User: The target is an mRNA interferase from Candidatus Desulforudis audaxviator.

Target sequence: MEIKRGDVFLVNFNPARGSEQAGCRPAVVVQNDVGNKYGPTTIVIAVTTTLKDYPFLVKLSAGEGGLEKDSTANAAQVLTVDKLRLVRKLGNLTSEKMREINRALAVSLGLTLGETQD

Starting binder sequence: SDEDIDEVDLSELSPKLQKLARRGMRKAVKKLRENAGRRLTQLDFIQAASAGFNVLFEDPDASSKDMMRAMRKVRKITRRQKRKLNQ

Reply: Every structure and outcome discussed here comes from computation, and none reflects a measured affinity.

User: What does F53Q do in the binder's third helix?

Reply: It is predicted to stabilize the complex. Phe53 rests against the target's Ser108, whereas Gln53 only grazes Ser108 and Ala76. In the binder's fourth helix, Met68 gains contact with the target's Phe56, and Arg75 settles against Ser108 while losing a hydrogen bond to the Val107 backbone. A flexible, polar side chain may suit this spot better than a rigid ring. This candidate becomes the running best.

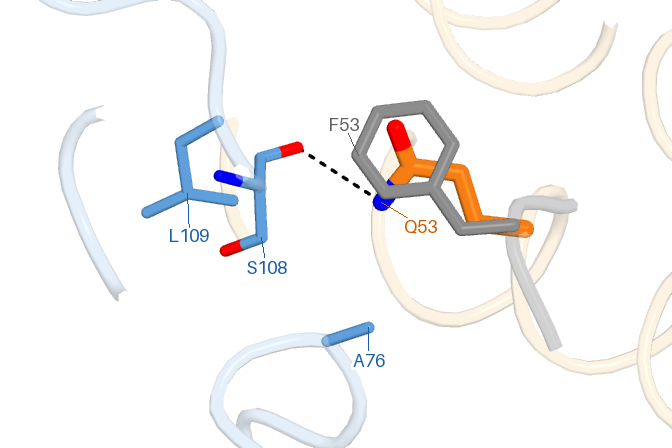
F53Q near the target's Ala76, Ser108 and Leu109, with the old side chain gray, the new one orange and target residues blue. These views use one predicted model apiece and draw its polar contacts as dashes; the description keeps to bonds found in a majority of the models.

User: How about P60E, in the loop after that helix?

Reply: The mutation is predicted to be harmless, but brings no gain and is not kept. Both Pro60 and Glu60 hydrogen-bond to the target's Lys52 through their own backbone, which probably explains why the side chain matters little.

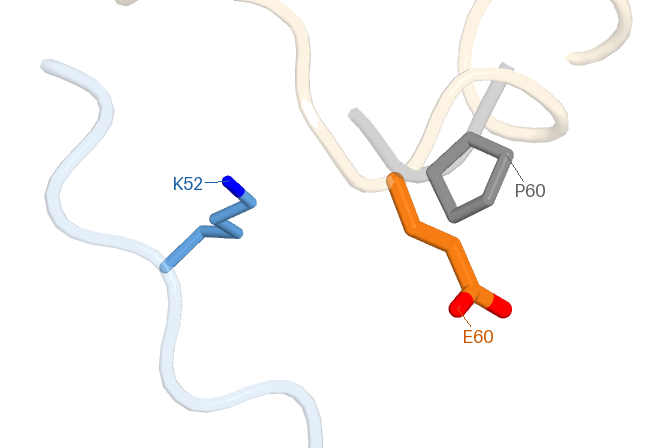
P60E beside the target's Lys52.

User: Back in the third helix, what happens with S50I?

Reply: This candidate is expected to be a much weaker binder than the running best. Ser50 sits against the target's Val78 and hydrogen-bonds to the backbone of Ala76 and Val78. With isoleucine, no reliable binding arrangement emerges. Isoleucine has no hydroxyl for those bonds, and its branched side chain may not fit so close to the target's main chain. Serine stays.

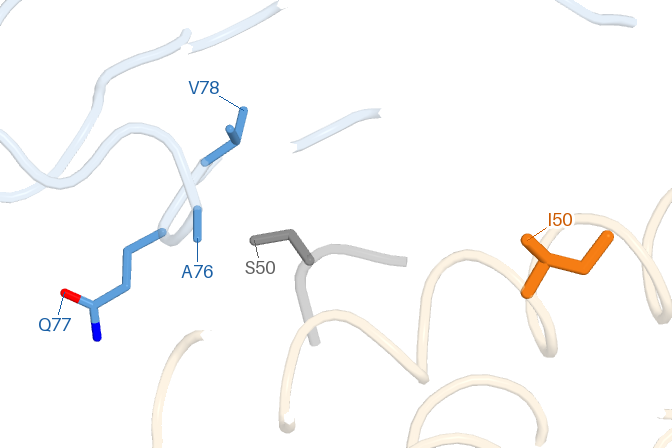
S50I overlaid on the earlier design's pose, with the target's Ala76, Gln77 and Val78.

User: And N54T, one turn along?

Reply: It is predicted to destabilize the complex severely and is dropped. Asn54 lies against the target's Gln77 and hydrogen-bonds to it, while the threonine variant cannot be placed on the target with confidence. Threonine branches right next to the backbone, which could crowd the interface or strain the helix, but the cause is uncertain.

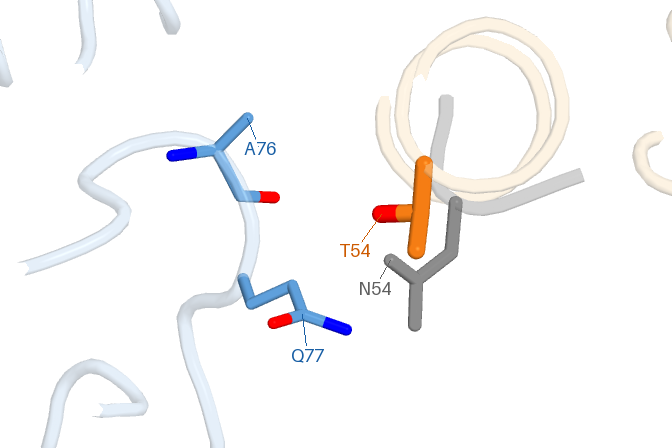
N54T superimposed on the earlier design's pose, near the target's Ala76 and Gln77.

User: What about S64K, in the fourth helix?

Reply: The mutation is predicted to be very harmful, so the running best stands. Ser64 nestles against the target's Tyr54, and with lysine the binder's placement becomes uncertain. A long, charged side chain may simply lack room against this target loop.

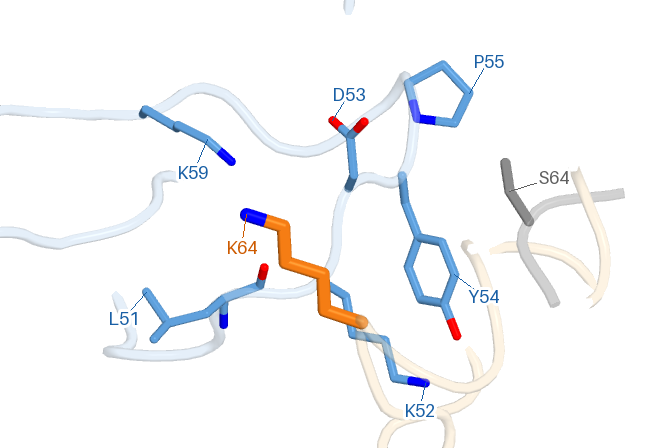
S64K laid onto the earlier design's pose, alongside the target's loop around Asp53, Tyr54 and Pro55.

User: How does K82F fare, at the far end of that helix?

Reply: It is predicted to leave the stability of the complex about the same, and is not adopted. Lys82 forms a salt bridge with the target's Asp118, while Phe82 finds no lasting partner. The binder's Arg75 also stops resting on the target's Ser108. The salt bridge seems to add little, perhaps because Asp118 is the last residue of the chain and may be mobile.

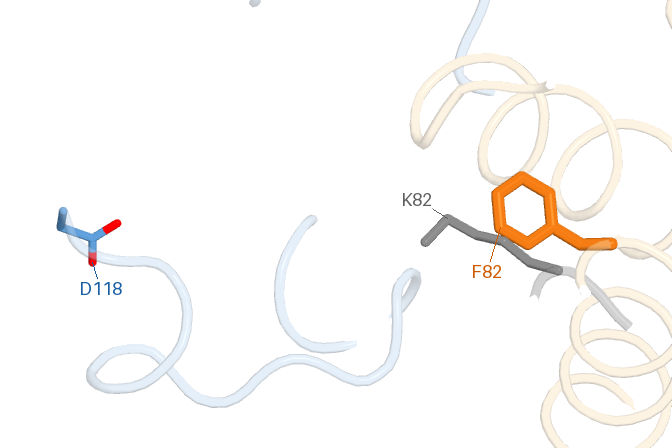
K82F with the target's Asp118.

User: What does R75Y do in the same helix?

Reply: A weaker binder is expected, so arginine stays. Arg75 lies along the target's Ser108, Leu109 and Gly110 and hydrogen-bonds to the Ser108 backbone. Tyr75 still touches Leu109 and Gly110, but loses Ser108 and bonds to the Leu109 backbone instead. Carbonyls at the end of a helix, as here, often welcome a positive charge, which tyrosine cannot supply.

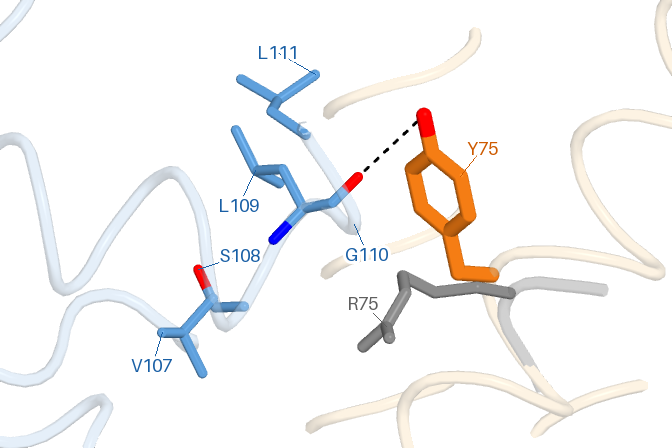
R75Y against the target's stretch from Val107 to Leu111.

User: Returning to position 64, what about S64G?

Reply: It is predicted to destabilize the complex and is set aside. Ser64 rests on the target's Tyr54, which glycine scarcely reaches. Elsewhere, the binder's Gln47 gains packing against the target's Thr80, but the binder's Lys31 comes near the similarly charged Arg17 of the target. Glycine may give up a useful contact and loosen the helix, so small size alone appears insufficient.

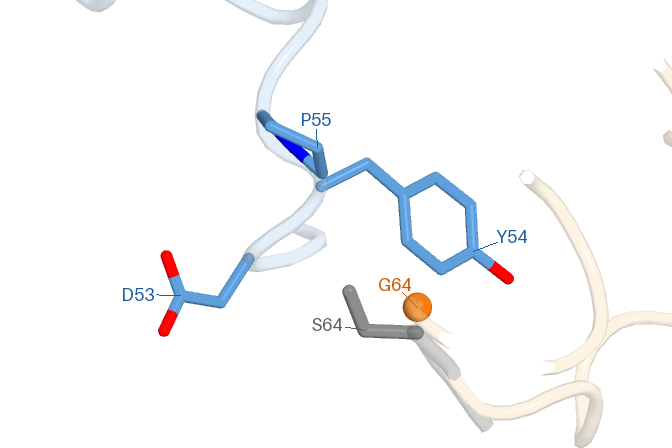
S64G near the target's Asp53, Tyr54 and Pro55.

User: And K82M?

Reply: This one is predicted to be harmless, with no advantage over the running best, which keeps its lysine. Methionine gives up the salt bridge to the target's Asp118 and makes no consistent contact in its place. Two uncharged replacements now suggest that this charge pair is dispensable.

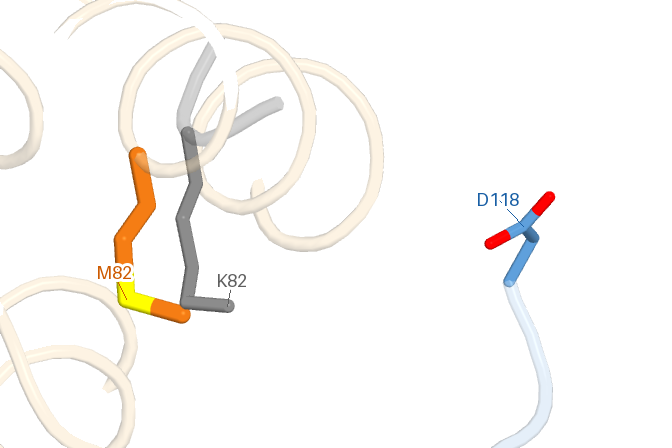
K82M beside the target's Asp118.

User: What happens with N54G?

Reply: The candidate is expected to bind about as well as the running best, and is not carried forward. Glycine loses both the hydrogen bond and the packing that Asn54 has with the target's Gln77. Since those contacts can go at no evident cost, threonine's penalty more likely comes from its own shape than from the missing asparagine.

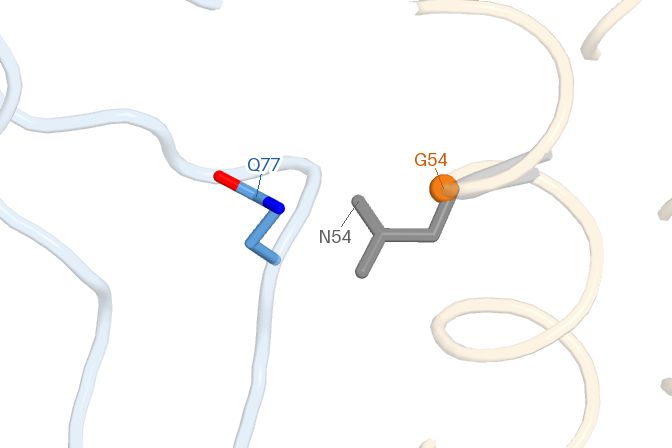
N54G with the target's Gln77.

User: How about F57M, toward the end of the third helix?

Reply: The mutation is predicted to be helpful. Phe57 contacts the target's Phe56 and Ala76, whereas Met57 keeps Phe56 and trades Ala76 for Tyr54. Methionine is nonpolar but flexible, so it may mold itself to the two aromatic rings better than phenylalanine can. The running best now carries F53Q and F57M.

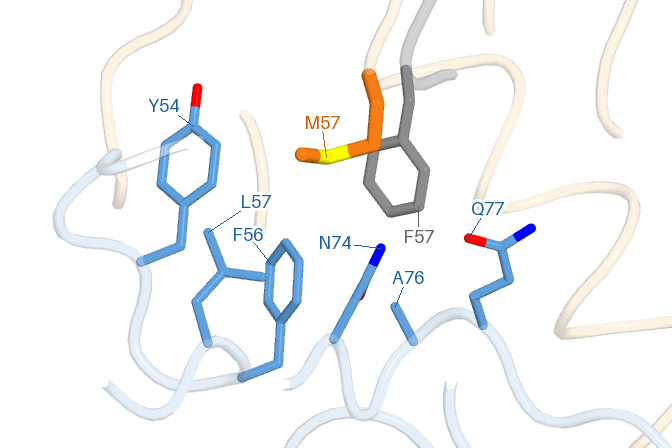
F57M among the target's Tyr54, Phe56, Ala76 and their neighbors.

User: What does K30R do in the second helix?

Reply: It is predicted to be neutral and is not kept. Neither Lys30 nor Arg30 makes steady contact with the target, and the swap preserves the positive charge, so little changes at the interface.

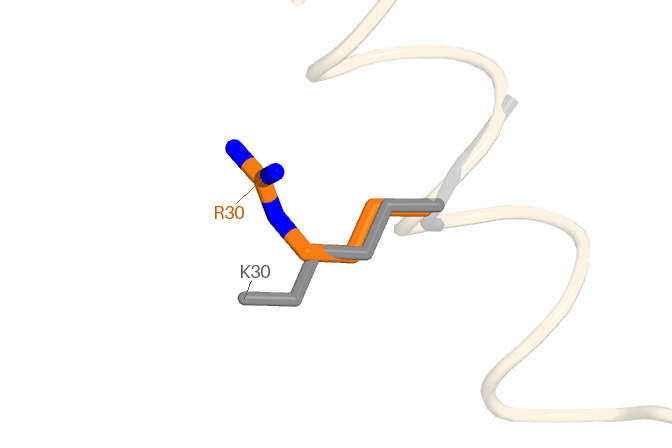
K30R, with no target residue near enough to be drawn.

User: And R75W, back in the fourth helix?

Reply: This candidate is expected to be a far weaker binder, and arginine again stays. Like tyrosine, tryptophan keeps contact with the target's Leu109 and Gly110, loses Ser108, and shifts the hydrogen bond from the Ser108 backbone to that of Leu109. Both results suggest that an aromatic ring is a poor substitute for arginine's charge and reach. The contacts do not show why tryptophan costs so much.

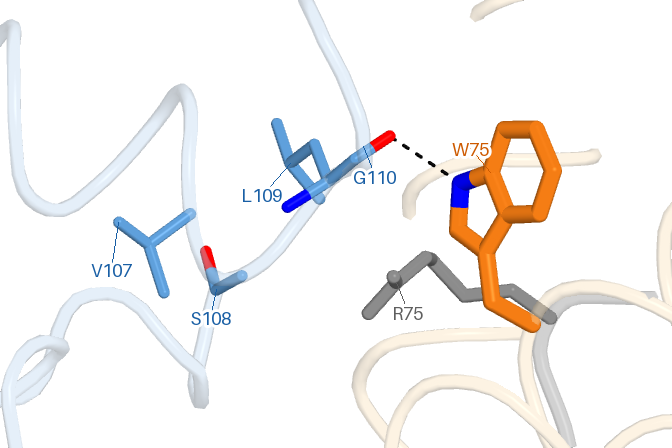
R75W next to the target's Val107, Ser108, Leu109 and Gly110.

User: What about S64L?

Reply: It is predicted to destabilize the complex greatly and is discarded. In the running best, Ser64 just brushes the target's Asp53, Tyr54 and Pro55, and leucine leaves the binder without a dependable docked position. Charged lysine and nonpolar leucine both fare badly, which points to bulk as the shared problem.

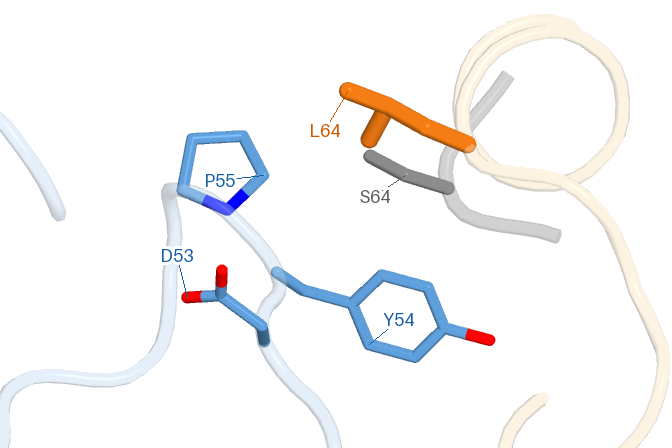
S64L near the target's Asp53, Tyr54 and Pro55.

User: How does L43Y fare, early in the third helix?

Reply: The mutation is predicted to be harmful, so leucine remains. The binder's Leu43 only lightly touches the target's Ile43 and Thr80, while tyrosine presses against that isoleucine. The contacts do not explain the loss, but they show that closer packing need not mean a better prediction.

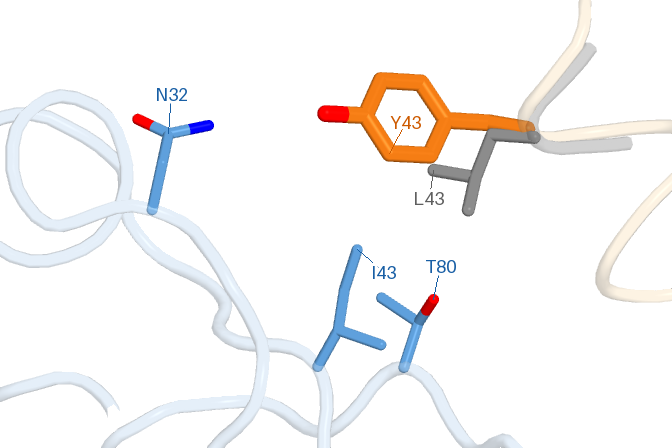
The binder's L43Y near the target's Asn32, Ile43 and Thr80.

User: And I46H, a turn further on?

Reply: A much weaker binder is expected, and the running best is unchanged. Ile46 spans the target's Val78 and Leu109, but His46 holds on to Leu109 alone. A polar ring probably covers this hydrophobic patch poorly, and burying it may mean stripping away water with nothing in return.

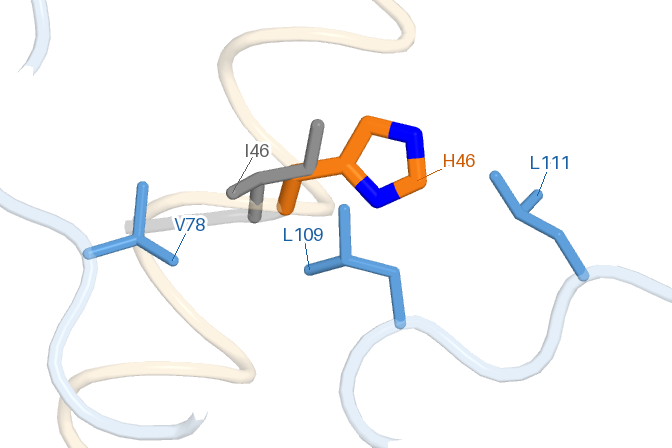
I46H with the target's Val78, Leu109 and Leu111.

User: What does A49I do in the same helix?

Reply: It is predicted to stabilize the complex. Ala49 makes no lasting contact with the target, whereas Ile49 reaches Leu109, which the binder's Ile46 also touches. The longer nonpolar side chain probably extends that hydrophobic cluster. This candidate becomes the running best.

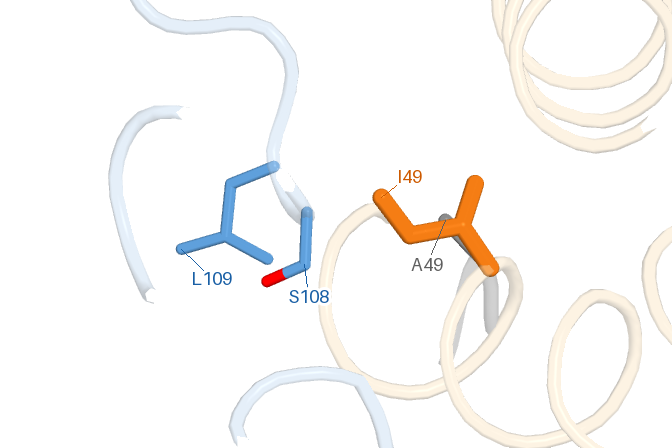
A49I beside the target's Ser108 and Leu109.

User: Which design comes out best overall?

Reply: The one combining F53Q, F57M and A49I. It is expected to be a much stronger binder than the starting design, and its interface is predicted with confidence. In this model, the binder's Gln53 also hydrogen-bonds to the target's Ser108 backbone.

Final binder sequence: SDEDIDEVDLSELSPKLQKLARRGMRKAVKKLRENAGRRLTQLDFIQAISAGQNVLMEDPDASSKDMMRAMRKVRKITRRQKRKLNQ

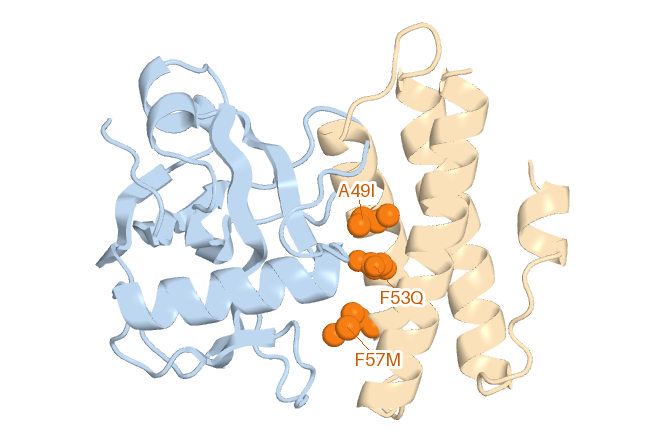
The whole final complex, with the target pale blue, the binder pale orange and the side chains that differ from the start as orange spheres.

User: So what does this target want from a binder?

Reply: The predictions favor nonpolar side chains over two patches. The binder's Ile46 and Ile49 cover the target's Leu109, with Ile46 also reaching Val78. The binder's Met57, Met67, Met68 and Met71 gather around the target's Tyr54, Pro55 and Phe56, though only position 57 is tested among these four.

They also favor polar side chains that meet the target's backbone: a small serine at binder position 50 for Val78, and glutamine at 53 and arginine at 75 for Ser108. Binder position 64 does best with serine, which seems just large enough to touch the target's Tyr54. The binder's Gln47 hydrogen-bonds to the target's Thr80, but its contribution is untested.

On the binder, the predictions argue against tyrosine at 43, histidine at 46, isoleucine at 50, threonine at 54, either bulk or glycine at 64, and aromatic rings at 75. Positions 30, 60 and 82 tolerate the replacements tried, as 54 does glycine, so the modelled gains come from fitting the nonpolar patches and nearby backbone rather than from peripheral charges.